# Substitutions in a minibinder against a cytochrome b5 heme-binding domain protein

The starting design is a 94-residue minibinder that sits against helices and loops of its target, a cytochrome b5 heme-binding domain-containing protein from Aspergillaceae.

Target sequence: MPTPNNNLDPPRYDPISFEELTQSDGSHPNRPILVAIKGVVFDVSSNPAFAPGGCYHVFAGKDASHAMACSSRNPKDCTAECHDIGDAEQTILDEWFECYRRKYNIVGTVMEGDQDEREDADTEDIF

Starting design: GIGEEVKRFIRERGLEVEYSEREVEAEGRPYTLHIMRDKKKGRALIVAEREGEPVNLILAALHRADAAIEKFKEAPETFGSPFESLEEALEMFA

Structure prediction before any mutation:
Amino acid sequence: MPTPNNNLDPPRYDPISFEELTQSDGSHPNRPILVAIKGVVFDVSSNPAFAPGGCYHVFAGKDASHAMACSSRNPKDCTAECHDIGDAEQTILDEWFECYRRKYNIVGTVMEGDQDEREDADTEDIF
Amino acid sequence: GIGEEVKRFIRERGLEVEYSEREVEAEGRPYTLHIMRDKKKGRALIVAEREGEPVNLILAALHRADAAIEKFKEAPETFGSPFESLEEALEMFA
């Protein structure tokens, strides 16, 4: 396992809305850059790879769970939905979660049960 | 080189992995892939090397390892794992 960051704050698990997460994508100088993994929100602001133009910016302001389980940096794979992955992919996701838990402050949890708050998206997606 | 470093890590840590190398081309550029397959944990780590440097690091489920290589060949800039270094990838894989 990678070496832990000994300068981490105690974790916080306050609820964070999906909207707050998506606003924390590096586009606002007054906001941290946040990434959610397994429902837990990490502050990755210290790593310039997540800033605009960085090679991991695709994860900024998003739930990266599915993408990390599947080794993808495609924005379409940045979702919390992991019901389509097998045990081996779940193990990889768990290892990424542990990696981030050792490297970055935990600043909240994503509000459960609604990863897609597009109540307003004009999408009439179904049928 | 990268191959010797990876093989030394495997040996020193006593990892039970299958090591192989594979030459591929992605977007007109040649790469050497250093592939570690761990059948016990069901994972593979793929290190893409170009000009002596590790330029992509991919941790994947073992049964997805061949597909991961094909995805790397198709999209080397949007497929891969967010490791900061070869050392981090090897430590996580061990």

The binder's loop from Thr78 to Glu84 runs past target Arg73, Ser71, Trp96, Tyr56 and Asn47, while its fourth strand lies against target Ala88, Glu89 and Ile92. Salt bridges join binder Arg43 to target Glu95, binder Arg64 to target Glu89, and binder Glu84 and Glu88 to target Lys103.

All structures here are computed, and every binding outcome is a prediction drawn from a modelled interface, not a measurement.

## Trial 1: E88L

What happens when Glu88, in the binder's third helix, becomes leucine?

Result: Computed binding goes down sharply. Glutamate forms a salt bridge with target Lys103, whereas the leucine variant cannot be placed reliably on the target. Losing the charge pair is a likely cause.

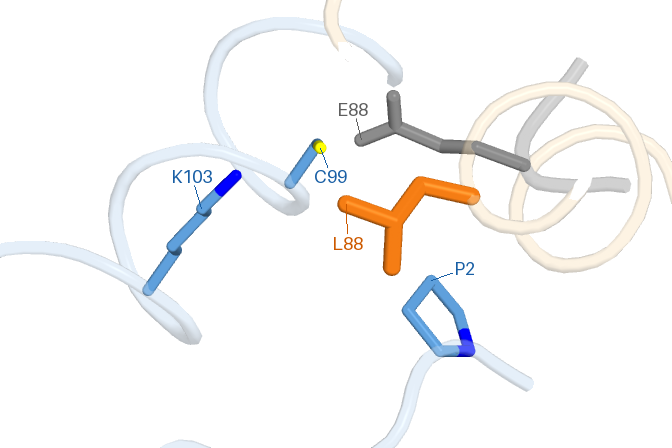
E88L with target Pro2, Cys99 and Lys103; in close-ups the old side chain is gray, the new one orange and target residues blue. Here and below, any dashes link polar atoms that lie close in one sampled model; a bond that most other predictions lack is treated as absent in the text.

## Trial 2: T78S

How does serine compare with Thr78 in the binder's loop?

Result: The two rank about level, and threonine stays. Both make a backbone-to-backbone hydrogen bond with target Arg73, which seems not to need threonine's extra methyl group.

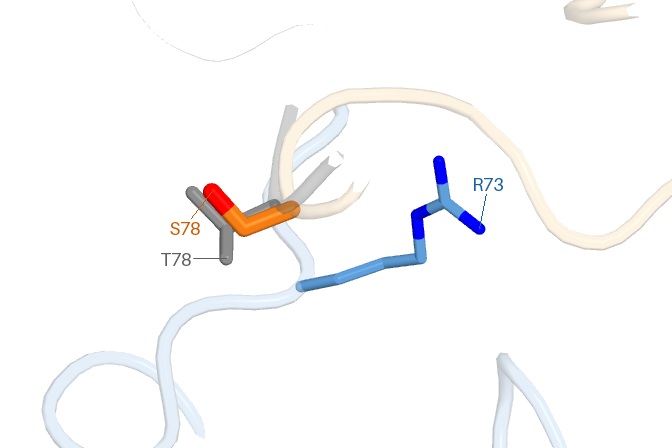
T78S beside target Arg73.

## Trial 3: L59R

What does arginine do in place of Leu59, on the binder's fourth strand?

Result: It underperforms in silico. Arginine keeps the backbone hydrogen bond to target Ser71 and the contact with Ile92, and it adds packing against target Trp96 and a salt bridge to Glu95. However, binder Phe83 and Met92 lose contact with those last two residues, respectively, so the long side chain may displace more useful interactions.

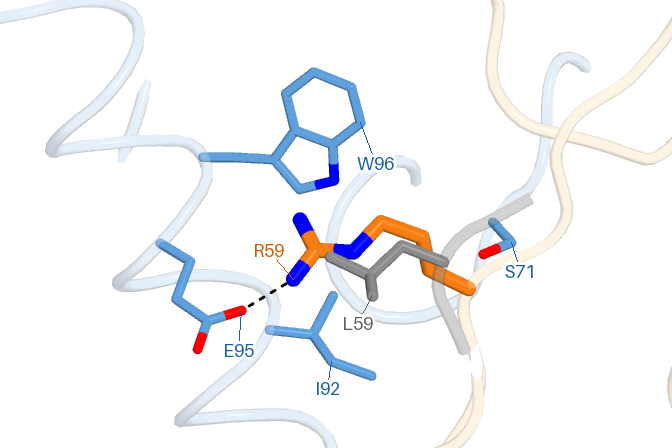
L59R among target Ser71, Ile92, Glu95 and Trp96.

## Trial 4: S81V

How does the design fare with valine at Ser81 of the binder's loop?

Result: It ranks far lower. Serine rests against target Trp96, but with valine no dependable bound arrangement emerges. A branched side chain may be too bulky here, or may distort the loop.

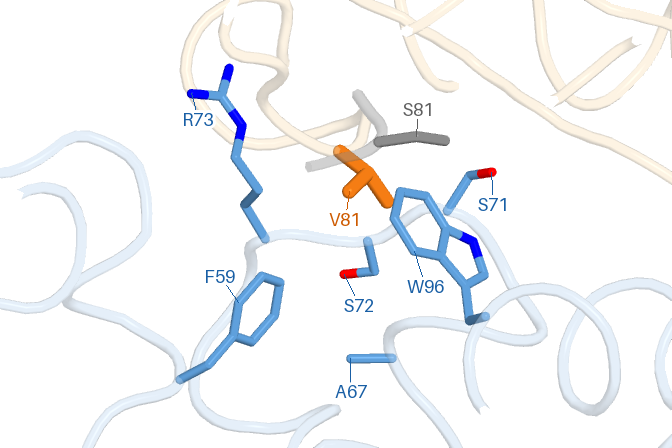
S81V with target Phe59, Ser71, Arg73 and Trp96.

## Trial 5: P82V

What follows when valine replaces the next loop residue, binder Pro82?

Result: The substitution is expected to reduce affinity. Proline nestles among target Tyr56, Phe59 and Trp96, and valine keeps the first two but trades Trp96 for Arg73. Binder Val82 and Glu88 gain hydrogen bonds to target Tyr56, while binder Phe83 loses its own. Proline's rigid ring probably fits this aromatic cluster better.

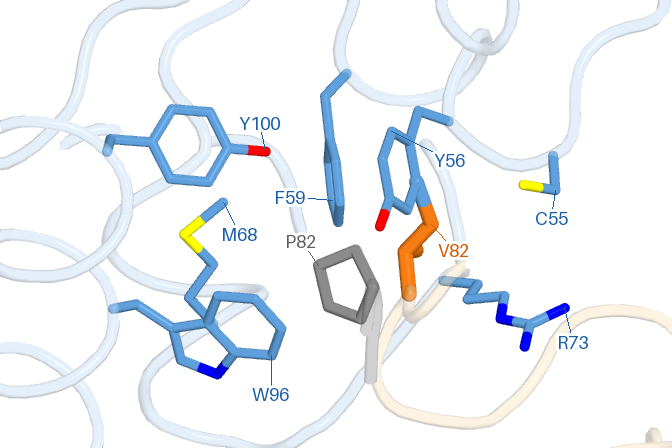
P82V with target Tyr56, Phe59, Arg73 and Trp96.

## Trial 6: F83M

What is the effect of changing binder Phe83, also in the loop, to methionine?

Result: Computed binding falls steeply. Phenylalanine lies against target Trp96, and its backbone hydrogen-bonds to target Tyr56. With methionine, the binder's position becomes uncertain, suggesting that a flexible nonpolar chain cannot stand in for the flat ring.

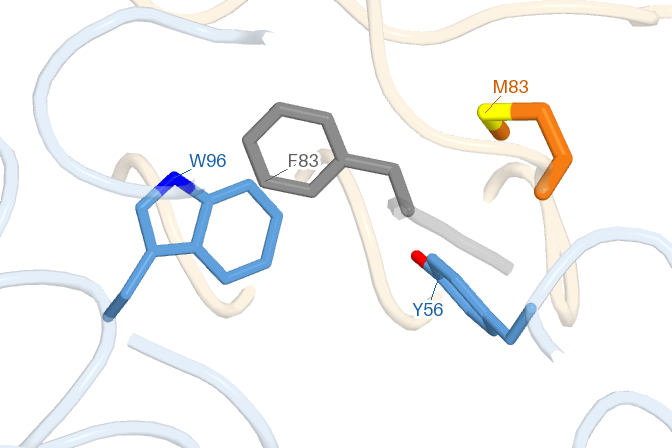
F83M beside target Tyr56 and Trp96.

## Trial 7: E88N

Where does the design rank with asparagine at binder Glu88?

Result: It ranks lower than the running best, still the starting design. Asparagine touches target Pro2 but gives up the salt bridge to target Lys103. Polar and nonpolar neutral replacements both lose ground, which points to the negative charge as the useful feature.

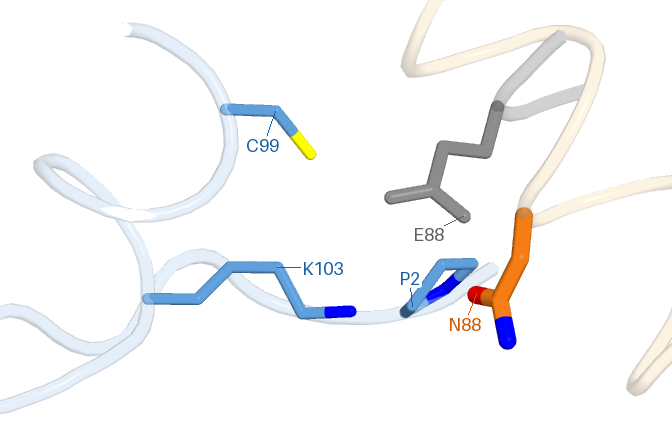
E88N with target Pro2, Cys99 and Lys103.

## Trial 8: A60T

What happens when Ala60, on the binder's fourth strand, becomes threonine?

Result: Computed binding goes up sharply, and A60T enters the running best. Like alanine, threonine only grazes target Ser71 and Ile92, so its own contacts do not explain the gain. Elsewhere, binder Ser81 gains a hydrogen bond to target Ser71, and binder Glu91 meets target Met1. The larger residue may act indirectly, by adjusting how the binder sits.

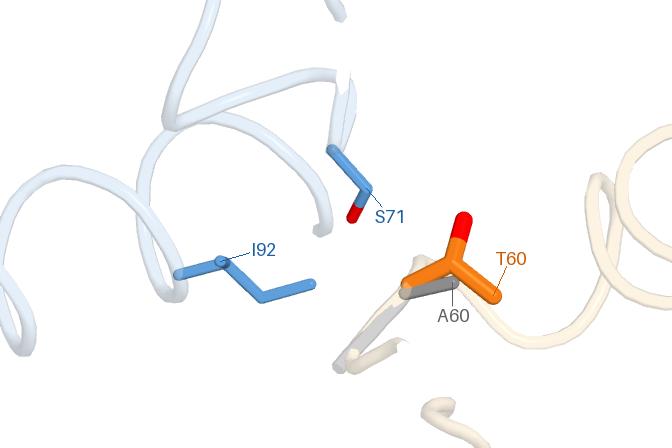
A60T near target Ser71 and Ile92.

## Trial 9: E84D

How does aspartate compare with Glu84 in the binder's loop?

Result: It outperforms the running best in silico and is carried forward with A60T. Aspartate keeps the hydrogen bond to target Asn47 and the salt bridge to target Lys103, while binder Glu91 loses contact with target Met1. The contacts show no clear cause, though a shorter side chain may give up less freedom on binding.

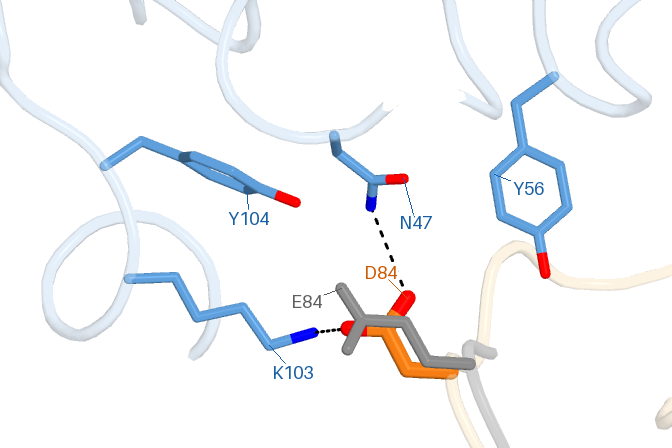
E84D with target Asn47, Tyr56, Lys103 and Tyr104.

## Trial 10: L59N

What does asparagine do in place of binder Leu59?

Result: Computed binding goes down. The backbone hydrogen bond to target Ser71 survives, but packing against target Ile92 disappears. Binder Ala61 gains contact with target Ala88, and binder Met92 parts from target Cys99. Together with L59R, this suggests a preference for a medium-sized nonpolar side chain.

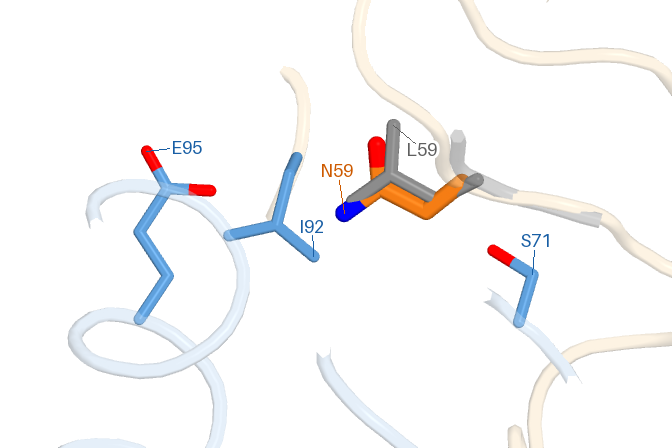
L59N with target Ser71, Ile92 and Glu95.

## Trial 11: R64N

How does the design respond to asparagine at Arg64, in the binder's second helix?

Result: It underperforms in silico by a wide margin. Arginine both packs against target Glu89 and forms a salt bridge with it, whereas the short, neutral asparagine offers only a hydrogen bond. Charge and reach probably both count.

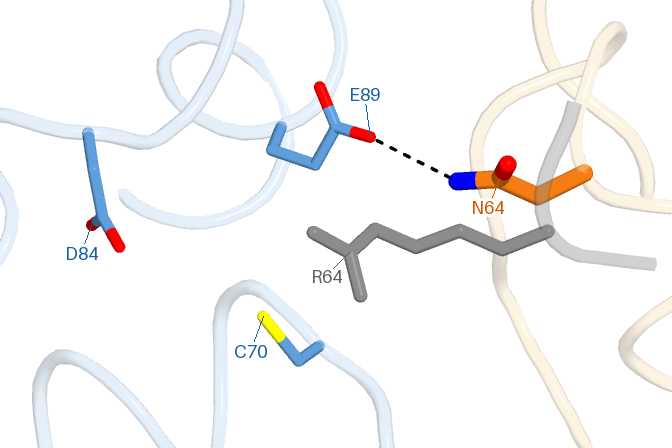
R64N near target Cys70, Asp84 and Glu89.

## Trial 12: S81T

What comes of exchanging binder Ser81 for threonine?

Result: The exchange is expected to reduce affinity greatly. Threonine still touches target Trp96 but, despite its hydroxyl, loses the hydrogen bond to target Ser71. Binder Met92 also loses contact with target Cys99. Threonine and valine both branch at the beta carbon, a shape this position appears to tolerate poorly.

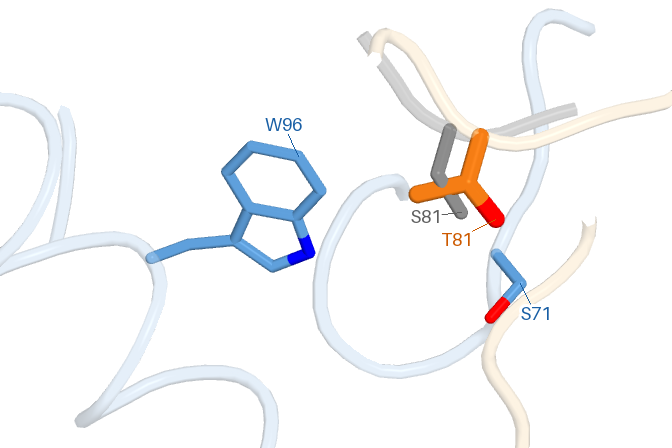
S81T beside target Ser71 and Trp96.

## Trial 13: F83H

Where does histidine at binder Phe83 leave the design?

Result: It ranks far lower. Histidine retains the backbone hydrogen bond to target Tyr56 and the packing against Trp96, and binder Arg64 gains a hydrogen bond to the backbone of target Asp84. Yet binder Ser81 parts from target Trp96, and binder Met92 from target Cys99. Given F83M as well, the position seems to need a side chain that is both aromatic and nonpolar.

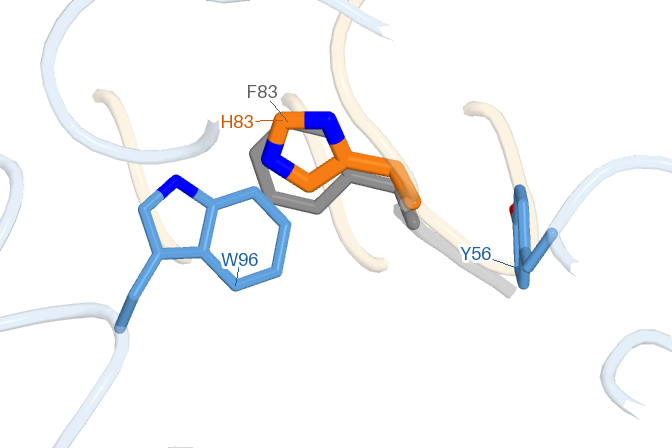
F83H beside target Tyr56 and Trp96.

## Trial 14: R64H

What happens when histidine replaces binder Arg64?

Result: Computed binding drops a long way. The salt bridge and packing with target Glu89 give way to a hydrogen bond, and binder His63 loses its own hydrogen bond to that glutamate. Histidine is shorter than arginine and mostly uncharged at neutral pH, so it probably shares asparagine's shortcomings.

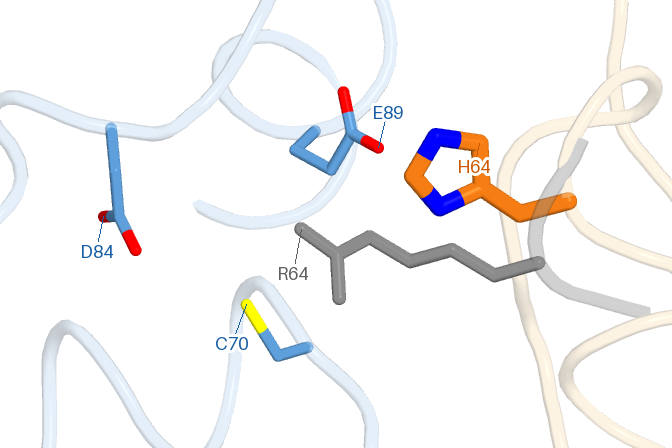
R64H near target Cys70, Asp84 and Glu89.

## Trial 15: F79V

How does valine compare with Phe79 in the binder's loop?

Result: It is expected to enhance affinity, and it joins A60T and E84D in the running best. Phenylalanine leans on target Ser71, whereas valine makes a backbone hydrogen bond to target Arg73. Binder Ser81 also trades its hydrogen bond to target Ser71 for a backbone one to target Tyr56. The smaller residue may let the loop settle more favorably.

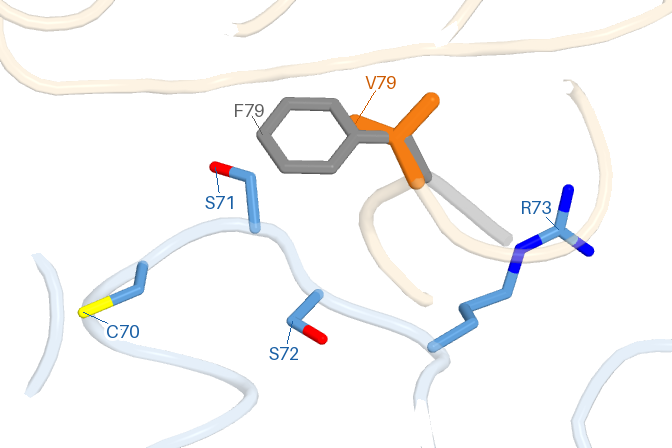
F79V with target Cys70, Ser71, Ser72 and Arg73.

## Trial 16: T60L

What is the effect of leucine at binder Thr60?

Result: Computed binding is essentially unchanged, so threonine stays. Leucine makes fuller contact with target Ser71, binder Ser81 gains hydrogen bonds to that residue, and binder Arg64 forms a salt bridge with target Asp84. Binder Leu59, however, loses its hold on target Ser71 and Ile92, which may cancel the gains.

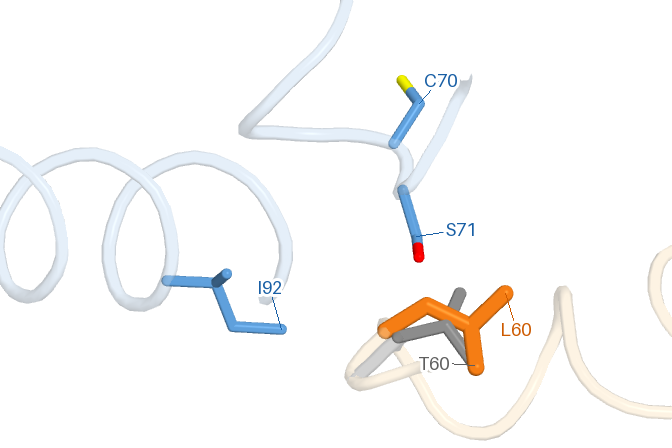
T60L near target Cys70, Ser71 and Ile92.

## Trial 17: G42L

How does the design fare when Gly42, on the binder's third strand, becomes leucine?

Result: It ranks about the same, and the substitution is not kept. Either residue merely brushes target Ala88, suggesting a position at the rim of the interface. New packing between binder His63 and target Glu89 brings no evident benefit.

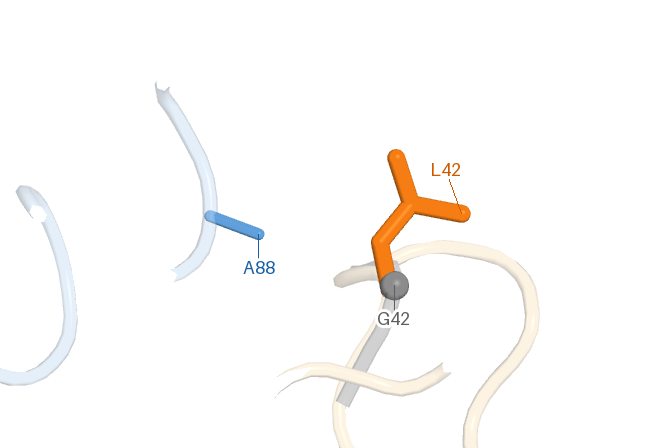
G42L near target Ala88.

## Trial 18: G80H

What does histidine do in place of Gly80 in the binder's loop?

Result: It underperforms heavily in silico. The backbone-to-backbone hydrogen bond with target Ser71 remains, and the new ring lies against target Arg73. That arginine now hydrogen-bonds to the backbone of binder Glu77 instead of Val79. The loop may rely on glycine's small size or unusual backbone freedom.

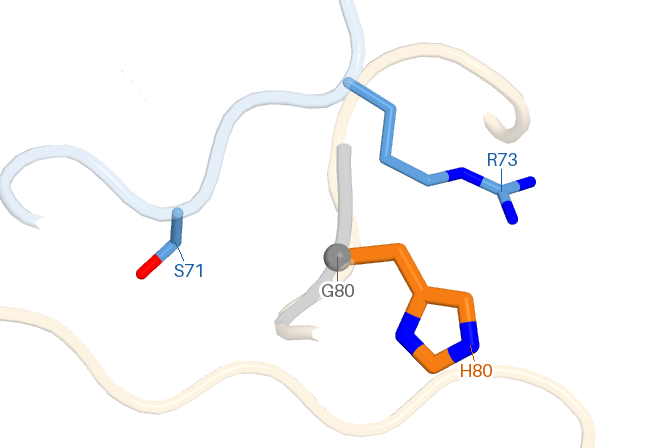
G80H beside target Ser71 and Arg73.

## The design with A60T+E84D+F79V

The overall best design carries A60T+E84D+F79V. It ranks far higher than the start, and its interface is predicted with confidence.

Final design: GIGEEVKRFIRERGLEVEYSEREVEAEGRPYTLHIMRDKKKGRALIVAEREGEPVNLILTALHRADAAIEKFKEAPETVGSPFDSLEEALEMFA

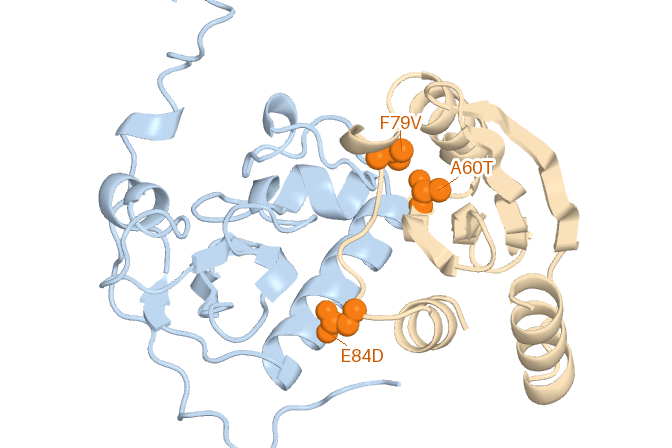
The whole final complex, with the target pale blue, the binder pale orange and the side chains of A60T+E84D+F79V as orange spheres.

## What this target wants from a binder

The predictions favor a binder loop whose backbone hydrogen-bonds to target Ser71, Arg73 and Tyr56 while its side chains cover the aromatic patch around target Trp96. Among the residues tried, that means glycine at binder position 80, unbranched serine at 81, proline at 82 and phenylalanine at 83. Valine is preferred to phenylalanine at 79.

Around the loop, they favor complementary charges: binder Arg64 facing target Glu89, and binder Asp84 and Glu88 facing target Lys103. On the binder's fourth strand, nonpolar Leu59 suits target Ile92, and position 60 does better with something larger than alanine, with threonine and leucine ranking alike. Binder positions 42 and 78 tolerate the substitutions tried.

The predictions argue against neutral residues at binder positions 64 and 88, polar ones at 59, added bulk at 80 or 81, and replacing the rings at 82 and 83. A new contact is best judged alongside what its neighbors lose.